Minibinder substitutions against a Chitinophagaceae DNA-formamidopyrimidine glycosylase family protein

The binder covers a surface made mostly of loops, where methionine and aromatic side chains lie among lysines and exposed backbone. This surface belongs to a DNA-formamidopyrimidine glycosylase family protein from Chitinophagaceae, and the sequence used may be one domain of it. The structures are all computed models, so every effect on binding described here is a prediction, not a measurement.

Target sequence: MPEGPSIIILKELLLPFKNRKVMAASGYAKIDIKNLLNKKITDIKSWGKHTLICFNGFTIRIHLMMFGSYRINEEKEKANPTLRLEFSKGERINFYTCAVKILEEPLDDI

Starting binder, 89 residues: NPILDAMTPEQHLALMFAVHGYFNDKLLVVDDQYYAADDERARVPPGSKRSRQLEARMAVLYAQFKGLYDQDQAIVAKIRAAQDAKLAQ

The predicted pose of the binder on its target:
């Protein structure tokens, strides 16, 4: 299944966050958001329609679906982020109306 | 509702997360069906009978997704309001 342009662009925009530590996290995604604090991103991957934000021991799986969107270092007006990740120097990744899951094993086990 | 009125704020929030999860799972299914139809449509001749059938199916799937999305967004608004109220404490 080929990656869509939105998935390719998102992966490229997230690559600069590789090796960056999550300083704060928030949102309404049904995951244990507090477990993201102080964790370092080890890789950014894509798989089908998913974007994968990889950590040591777990991965955040993002699926935009038809109405999903994202903002890097900006906020979408009047929107409640599904997941917001904050980094040093006030940088942030915001996901809106996405499906978010945690994968407990390394991606090579998928 | 006497059951809902007896819930603690934490229990009510947990219920809203569960309802969001329910709609989120349904949204993923409809989304997958929509893009599967679009993948096939890209492989058939434009304007063909099959292309028109797939376009009609995609229109139905889009409407289904929109309906589920709207219901889910109402739940998300309740989750955000509950989270904001907790932060204001």
């Amino acid at each position: 299944m080929p990656e869509g342009p939105s998935i390719i662009i998102l992966k490229e925009l997230l690559l600069p966050f590789k090796n960056r530590k999550v300083m704060a996290a928030s949102g309404y995604a049904k995951i244990d958001i507090k477990n993201l604090l102080n964790k370092k991103i080890t890789d950014i991957k894509s798989w089908g329609k998913h974007t994968l934000i990889c950590f040591n021991g777990f991965t955040i799986r993002i699926h935009l679906m038809m109405f999903g969107s994202y903002r890097i270092n900006e906020e979408k007006e009047k929107a409640n982020p599904t997941l917001r990740l904050e980094f040093s120097k006030g940088e942030r990744i915001n996901f809106y109306t996405c499906a978010v899951k945690i994968l407990e094993e390394p991606l090579d086990d998928i | 509702n006497p059951i809902l009125d007896a819930m603690t704020p934490e229990q009510h929030l947990a219920l809203m997360f569960a309802v969001h999860g329910y709609f989120n799972d349904k949204l993923l299914v409809v989304d997958d069906q929509y893009y599967a139809a679009d993948d096939e449509r890209a492989r058939v001749p434009p304007g063909s009978k099959r292309s028109r059938q797939l376009e009609a199916r995609m229109a139905v799937l889009y409407a289904q997704f929109k309906g589920l999305y709207d219901q889910d967004q109402a739940i998300v608004a309740k989750i955000r309001a509950a989270q904001d109220a907790k932060l204001a404490q």

The starting binder engages through its second and third helices. Its Leu27, Asp31, Tyr34, Tyr62 and Phe65 gather around the target's Met65, Met66 and Phe67, while its Phe17, His20 and Val76 meet target Tyr28. All substitutions are in the binder. Each mutant is built on and compared with the parent sequence, meaning the best design up to that point.

F17W/L28I ranks about level with the parent sequence. Binder Trp17 keeps the old phenylalanine's contact with target Tyr28 but loses Lys30, and Ile28 retains target Ala99 while giving up His63 and Met65. New hydrogen bonds, from binder His20 to the target Tyr28 backbone and from binder Asp31 to target His63, may offset these losses. Neither substitution is kept.

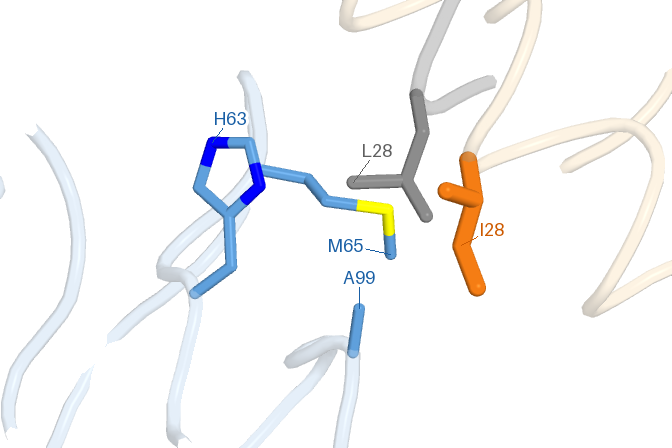
L28I beside target His63, Met65 and Ala99, with the old side chain gray, the new one orange and target residues blue. These views use one predicted model apiece and draw its polar contacts as dashes; the text goes by what most predictions agree on, which may be fewer bonds.

With N24F/Y69L, predicted affinity is lower and the model cannot place the binder reliably. In the parent sequence, binder Asn24 rests against target Ala99, and binder Tyr69 against target Phe67 and Thr97. Crowding at position 24 or lost aromatic packing at 69 could be responsible.

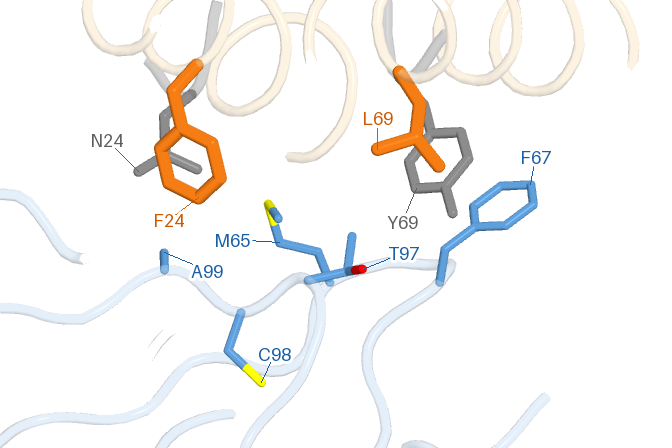
N24F/Y69L with target Phe67, Thr97 and Ala99.

Y34M/D39G ranks far lower, with no dependable pose. Binder Tyr34 normally lies against target Met66, whereas Asp39 only grazes target Met1. Losing the ring may matter, but glycine can also loosen a helix, and the two effects cannot be separated.

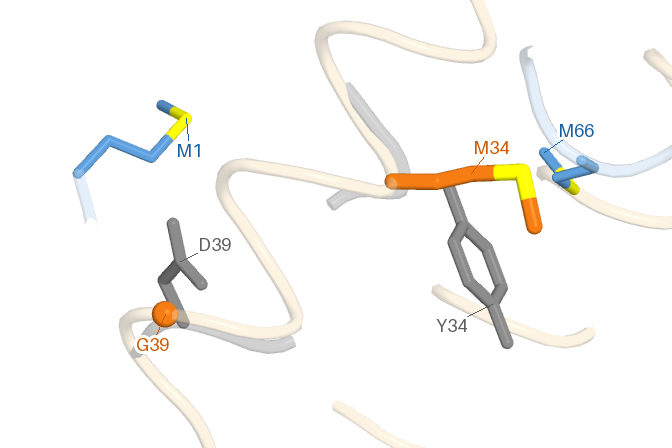
Y34M/D39G laid onto the earlier design's pose, with target Met1 and Met66.

D31E alone makes predicted affinity much lower and leaves the binding mode uncertain. Binder Asp31 sits against target Met65 and hydrogen-bonds to the backbone of Met66. Glutamate keeps the charge but adds a methylene, which suggests that this backbone contact needs a precise reach.

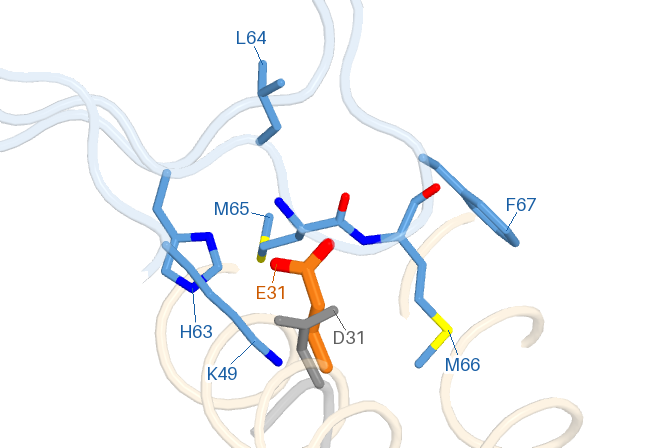
D31E laid onto the earlier design's pose, near target His63, Met65 and Met66.

L27F also ranks far below the parent sequence. Binder Leu27 packs against target Met65, and the mutant has no settled pose. Both side chains are hydrophobic, so the likely problem is fitting a larger, rigid ring into the leucine's space.

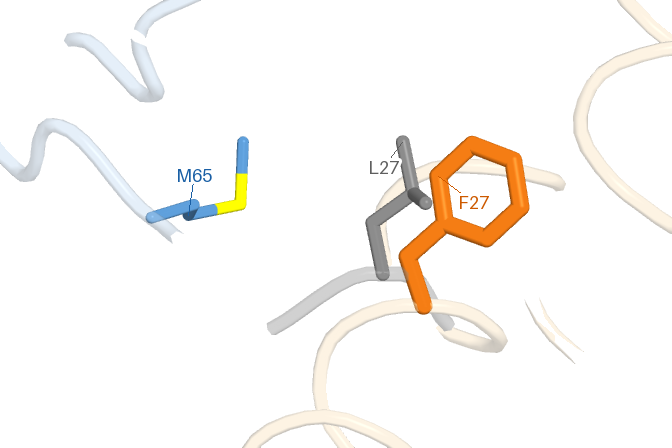
L27F laid onto the earlier design's pose, beside target Met65.

For V76W, predicted affinity is lower. Binder Val76, on the third helix, touches target Tyr28. An indole might be too bulky there, though the mutant's placement is too uncertain to show a clash.

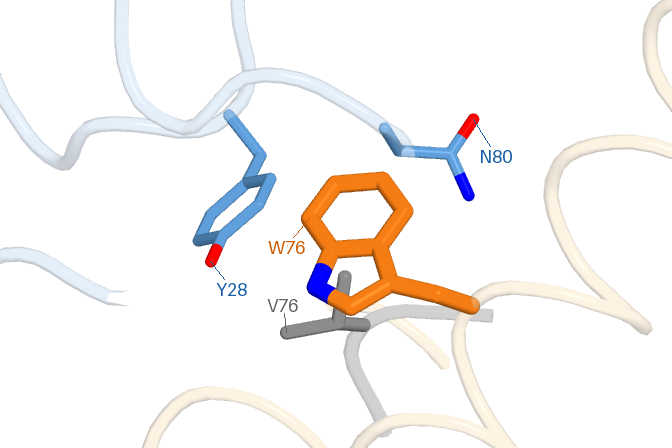
V76W with target Tyr28 and Asn80.

D31N/Y35Q ranks much lower, without a trustworthy complex. Asparagine keeps the size of binder Asp31 but removes the charge facing the target's Met66 backbone. Glutamine replaces the Tyr35 ring that lies on target Lys49 and Met66. A weakened backbone hydrogen bond is plausible, although neither change is isolated.

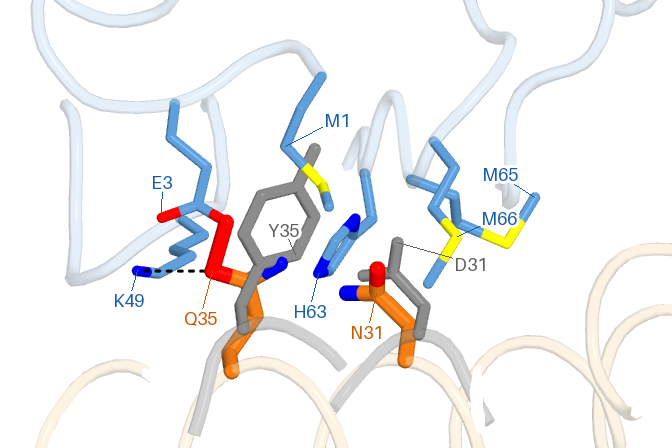
D31N/Y35Q with target Lys49, His63, Met65 and Met66.

Predicted affinity is far lower for D31Q/Y34L, whose pose is unresolved. Both original binder residues contact target Met66, Asp31 through a backbone hydrogen bond and Tyr34 through packing. The mutant lengthens and neutralizes the first and removes the ring from the second, so either could contribute.

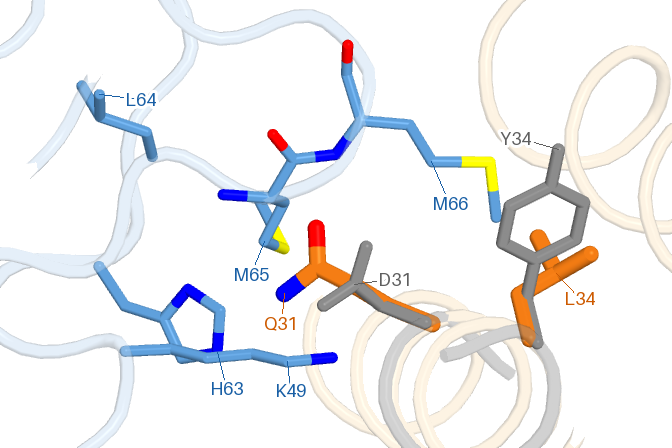
D31Q/Y34L laid onto the earlier design's pose, near target His63, Met65 and Met66.

A18D/D31F ranks far lower and yields no reliable docking. Binder Ala18 only brushes target Lys30, while a phenylalanine at 31 cannot reproduce the aspartate's hydrogen bond to the target backbone. This fits a need for aspartate there, though A18D may add a cost of its own.

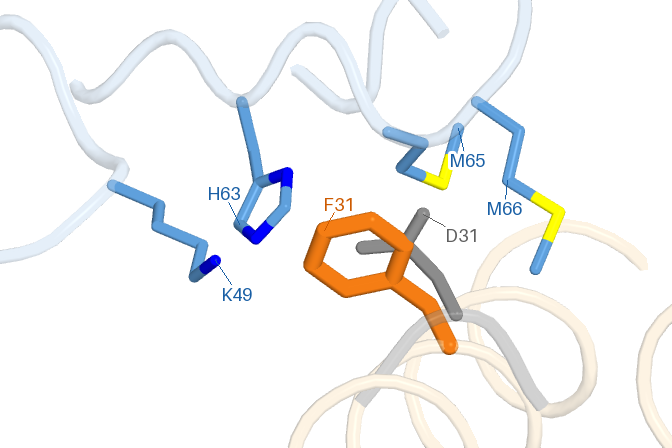
D31F with target Lys49, His63, Met65 and Met66.

L28H gives much lower predicted affinity, and the binder's position becomes uncertain. Binder Leu28 fits against target His63, Met65 and Ala99. A flat, polar imidazole probably suits this largely nonpolar spot less well than leucine or the isoleucine seen earlier.

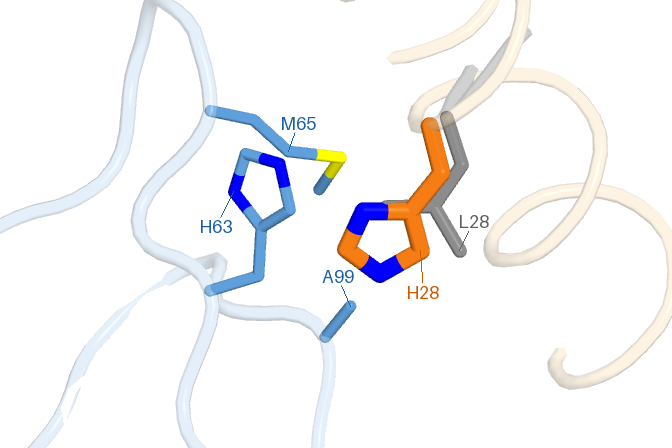
L28H laid onto the earlier design's pose, with target His63, Met65 and Ala99.

D25N/Y35A leaves the ranking essentially unchanged. Binder position 25 loses its marginal contact with target Lys101, and Ala35 still touches target Lys49 but no longer reaches Met66. The tyrosine ring therefore seems dispensable. The starting design remains the parent sequence.

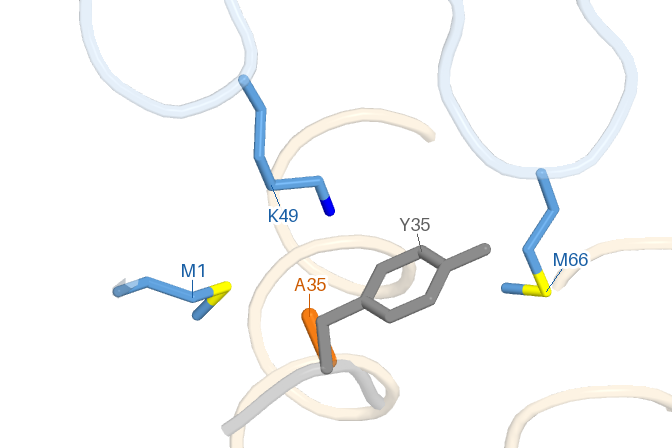
Y35A with target Met1, Lys49 and Met66.

N24D/V30T ranks higher. Binder Asp24 rests on target Ala99 just as the asparagine did, and Thr30 grazes target Met66, where valine had no steady contact. These small differences do not explain the gain. Both substitutions enter the parent sequence.

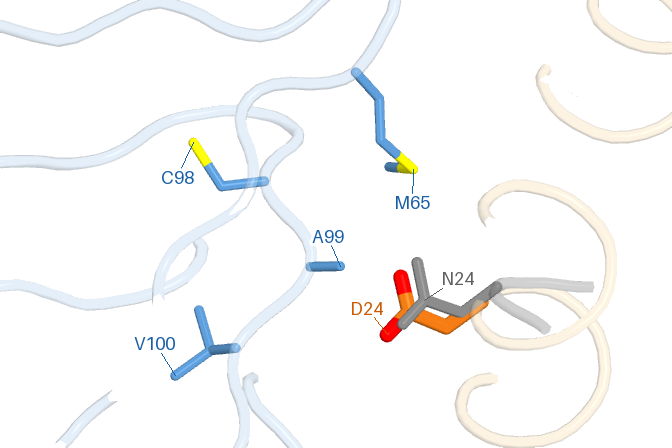
N24D with target Met65, Cys98 and Ala99.

With F65Q, predicted affinity is much higher. Binder Phe65 packed against target Met65, Met66 and Phe67, whereas glutamine touches only Met66 and Phe67, and the pose shifts. Binder Phe17 now reaches target Gly27 and Asn80, and His20 also meets Asn80. Binder Asp24 leaves target Ala99 and hydrogen-bonds to Tyr28, while the binder's Asp25 salt bridge to target Lys101 and its Val76 contact with target Tyr28 disappear. A slimmer, polar side chain at 65 apparently lets the helices settle into a better overall fit. F65Q is carried forward.

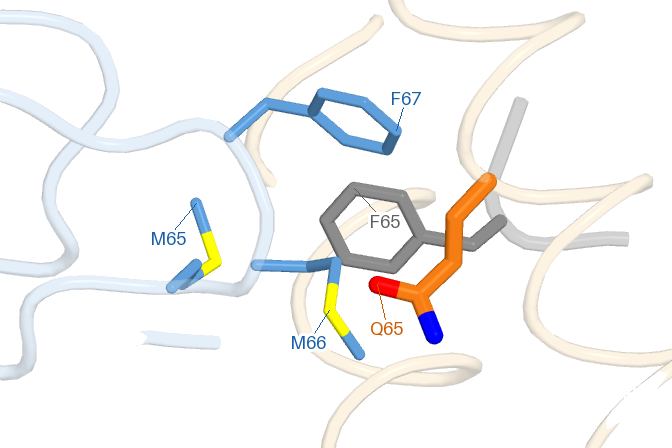
F65Q with target Met65, Met66 and Phe67.

D24T/Q65F ranks lower than this new parent sequence. The restored phenylalanine regains target Met65, and the pose shifts again. Binder Thr24 sits on target Ala99, giving up the aspartate's hydrogen bond to Tyr28 and its packing on Tyr28, Met65 and Thr97. Binder Phe17 and His20 lose target Asn80. This largely reverses the effects of F65Q, although the threonine may contribute.

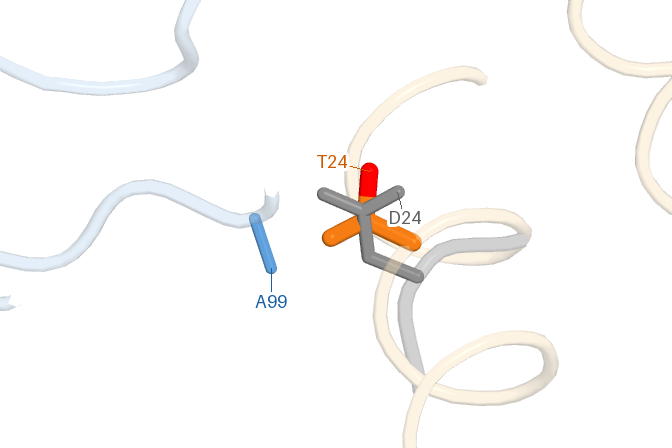
D24T beside target Ala99, with the old binder laid onto the new pose.

Predicted affinity is lower for L28E/Q65M. Binder Glu28 keeps the leucine's packing partners and adds salt bridges to target Arg61 and Lys101 and a hydrogen bond to His63. Binder Met65 keeps target Met66 but loses Phe67, and binder Phe17 and His20 again lose target Asn80. The new polar contacts may not repay the cost of partly burying a charge, or methionine may fail to support the fit that glutamine allows.

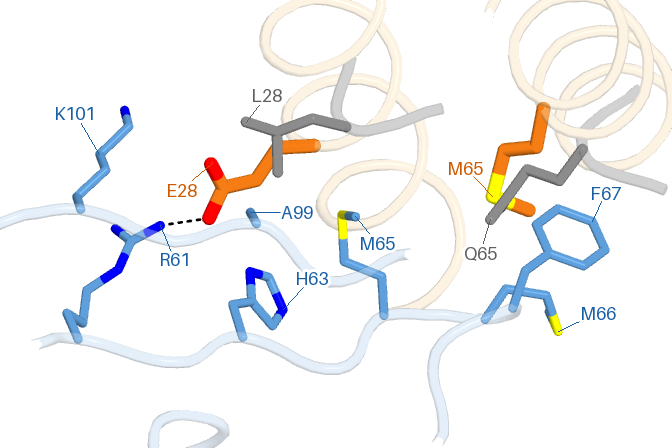
L28E/Q65M with target Arg61, His63, Met66, Phe67 and Lys101.

F17H/Q65Y ranks lower as well. Binder His17 hydrogen-bonds to the target Tyr28 backbone and touches Lys30, in place of the phenylalanine's packing on Gly27, Tyr28 and Asn80. Binder Tyr65 adds contact with target Met65, the pose shifts, and binder Asp24 moves from target Tyr28 back to Ala99. The resemblance to the Phe65 designs points toward the ring at 65, without clearing His17.

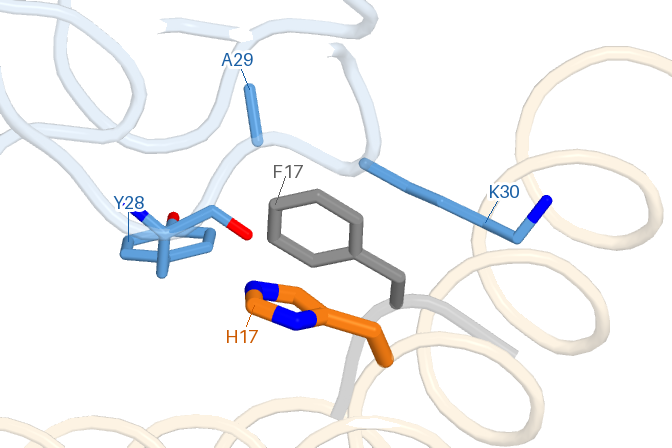
F17H with target Tyr28, Ala29 and Lys30, with the old binder laid onto the new pose.

Y35E/Y69P makes predicted affinity far lower. Binder Glu35 trades packing on target Met66 for a salt bridge with Lys49, but lies near the like-charged Glu3, and binder Asp32 loses its own bridge to Lys49. Binder Pro69 keeps target Phe67 but loses Thr97, and the pose moves. Charge repulsion and a proline distorting the third helix are both plausible causes.

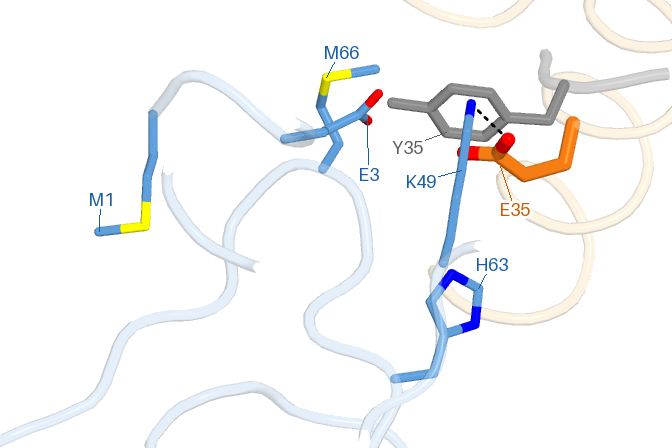
Y35E with target Glu3, Lys49 and Met66.

G21R/D24N ranks higher. Binder Gly21 only skimmed target Tyr28 and Lys30, whereas arginine packs along both and hydrogen-bonds to the Tyr28 backbone. Binder Asn24 still lies against target Tyr28, loses the packing on Met65 and Thr97, and switches its hydrogen bond from Tyr28 to the Cys98 backbone. Binder His20 gains a hydrogen bond to target Asn80, while Gln65 lets go of target Met66. The added backbone contacts probably help, though neither substitution can take sole credit. Both join the parent sequence.

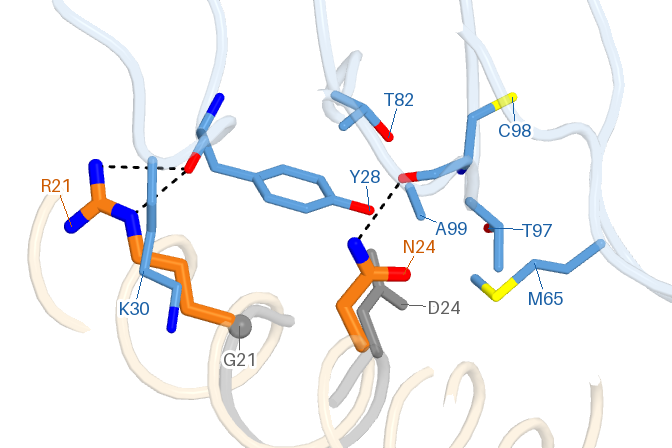
G21R/D24N with target Tyr28, Lys30, Thr97 and Cys98.

For V60E/Q65Y, predicted affinity is much lower. Binder position 60 has no steady target contact as either valine or glutamate. Tyrosine at 65 adds target Met65 and Met66 to the glutamine's Phe67 contact, but binder Phe17 loses target Gly27 and Asn80, and His20 loses its hydrogen bond to Asn80. Extra local packing again seems to cost contacts at the other end of the interface, although Glu60 could also affect the binder's fold.

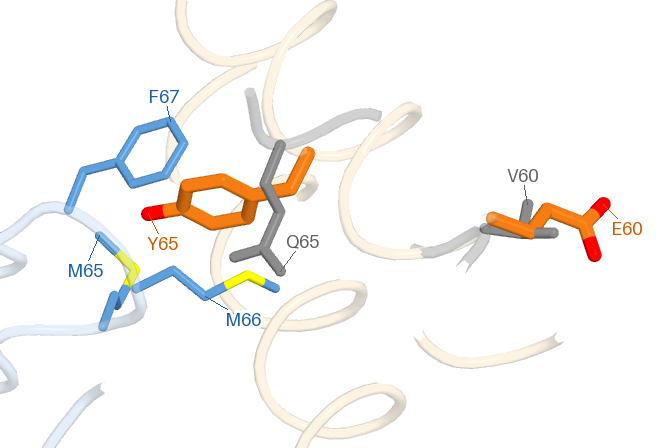
V60E/Q65Y with target Met65, Met66 and Phe67.

The best design carries G21R/V30T/F65Q, with position 24 back at its original asparagine. It ranks far higher than the start, and its interface is modeled with confidence.

Final binder: NPILDAMTPEQHLALMFAVHRYFNDKLLVTDDQYYAADDERARVPPGSKRSRQLEARMAVLYAQQKGLYDQDQAIVAKIRAAQDAKLAQ

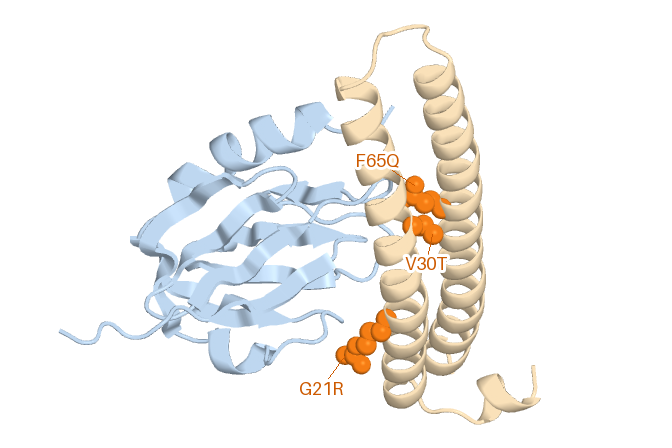
The whole final complex, with the target pale blue, the binder pale orange and side chains that differ from the start as orange spheres.

The predictions favor a binder that holds two regions of this target at once. At the target's Met65, Met66 and Phe67, they favor aspartate at binder position 31, hydrogen-bonded to His63 and the Met66 backbone, and aliphatic side chains at 27 and 28. Binder Tyr34, Tyr62, Lys66 and Tyr69 complete this packing, though none is tested alone. Glutamine at binder position 65 gives the clearest predicted gain.

Around the target's Tyr28, Lys30 and Asn80, the favored arrangement has an aromatic at binder position 17, His20 and Arg80 hydrogen-bonded to Asn80, and Arg21 reaching the Tyr28 backbone. Binder Asp25 pairs with target Lys30, and a short polar residue, asparagine or aspartate, suits position 24. The binder's Tyr35 ring appears optional, and the contribution of its Thr30 is unresolved.

The predictions argue against replacing binder Asp31, even with glutamate, and against phenylalanine at 27, histidine at 28, tryptophan at 76 or an aromatic at 65. With less certainty, they discourage proline in the third helix and an acidic side chain near target Glu3. Added packing or salt bridges at one position bring no predicted gain in the mutants that lose the fit around target Gly27 and Asn80.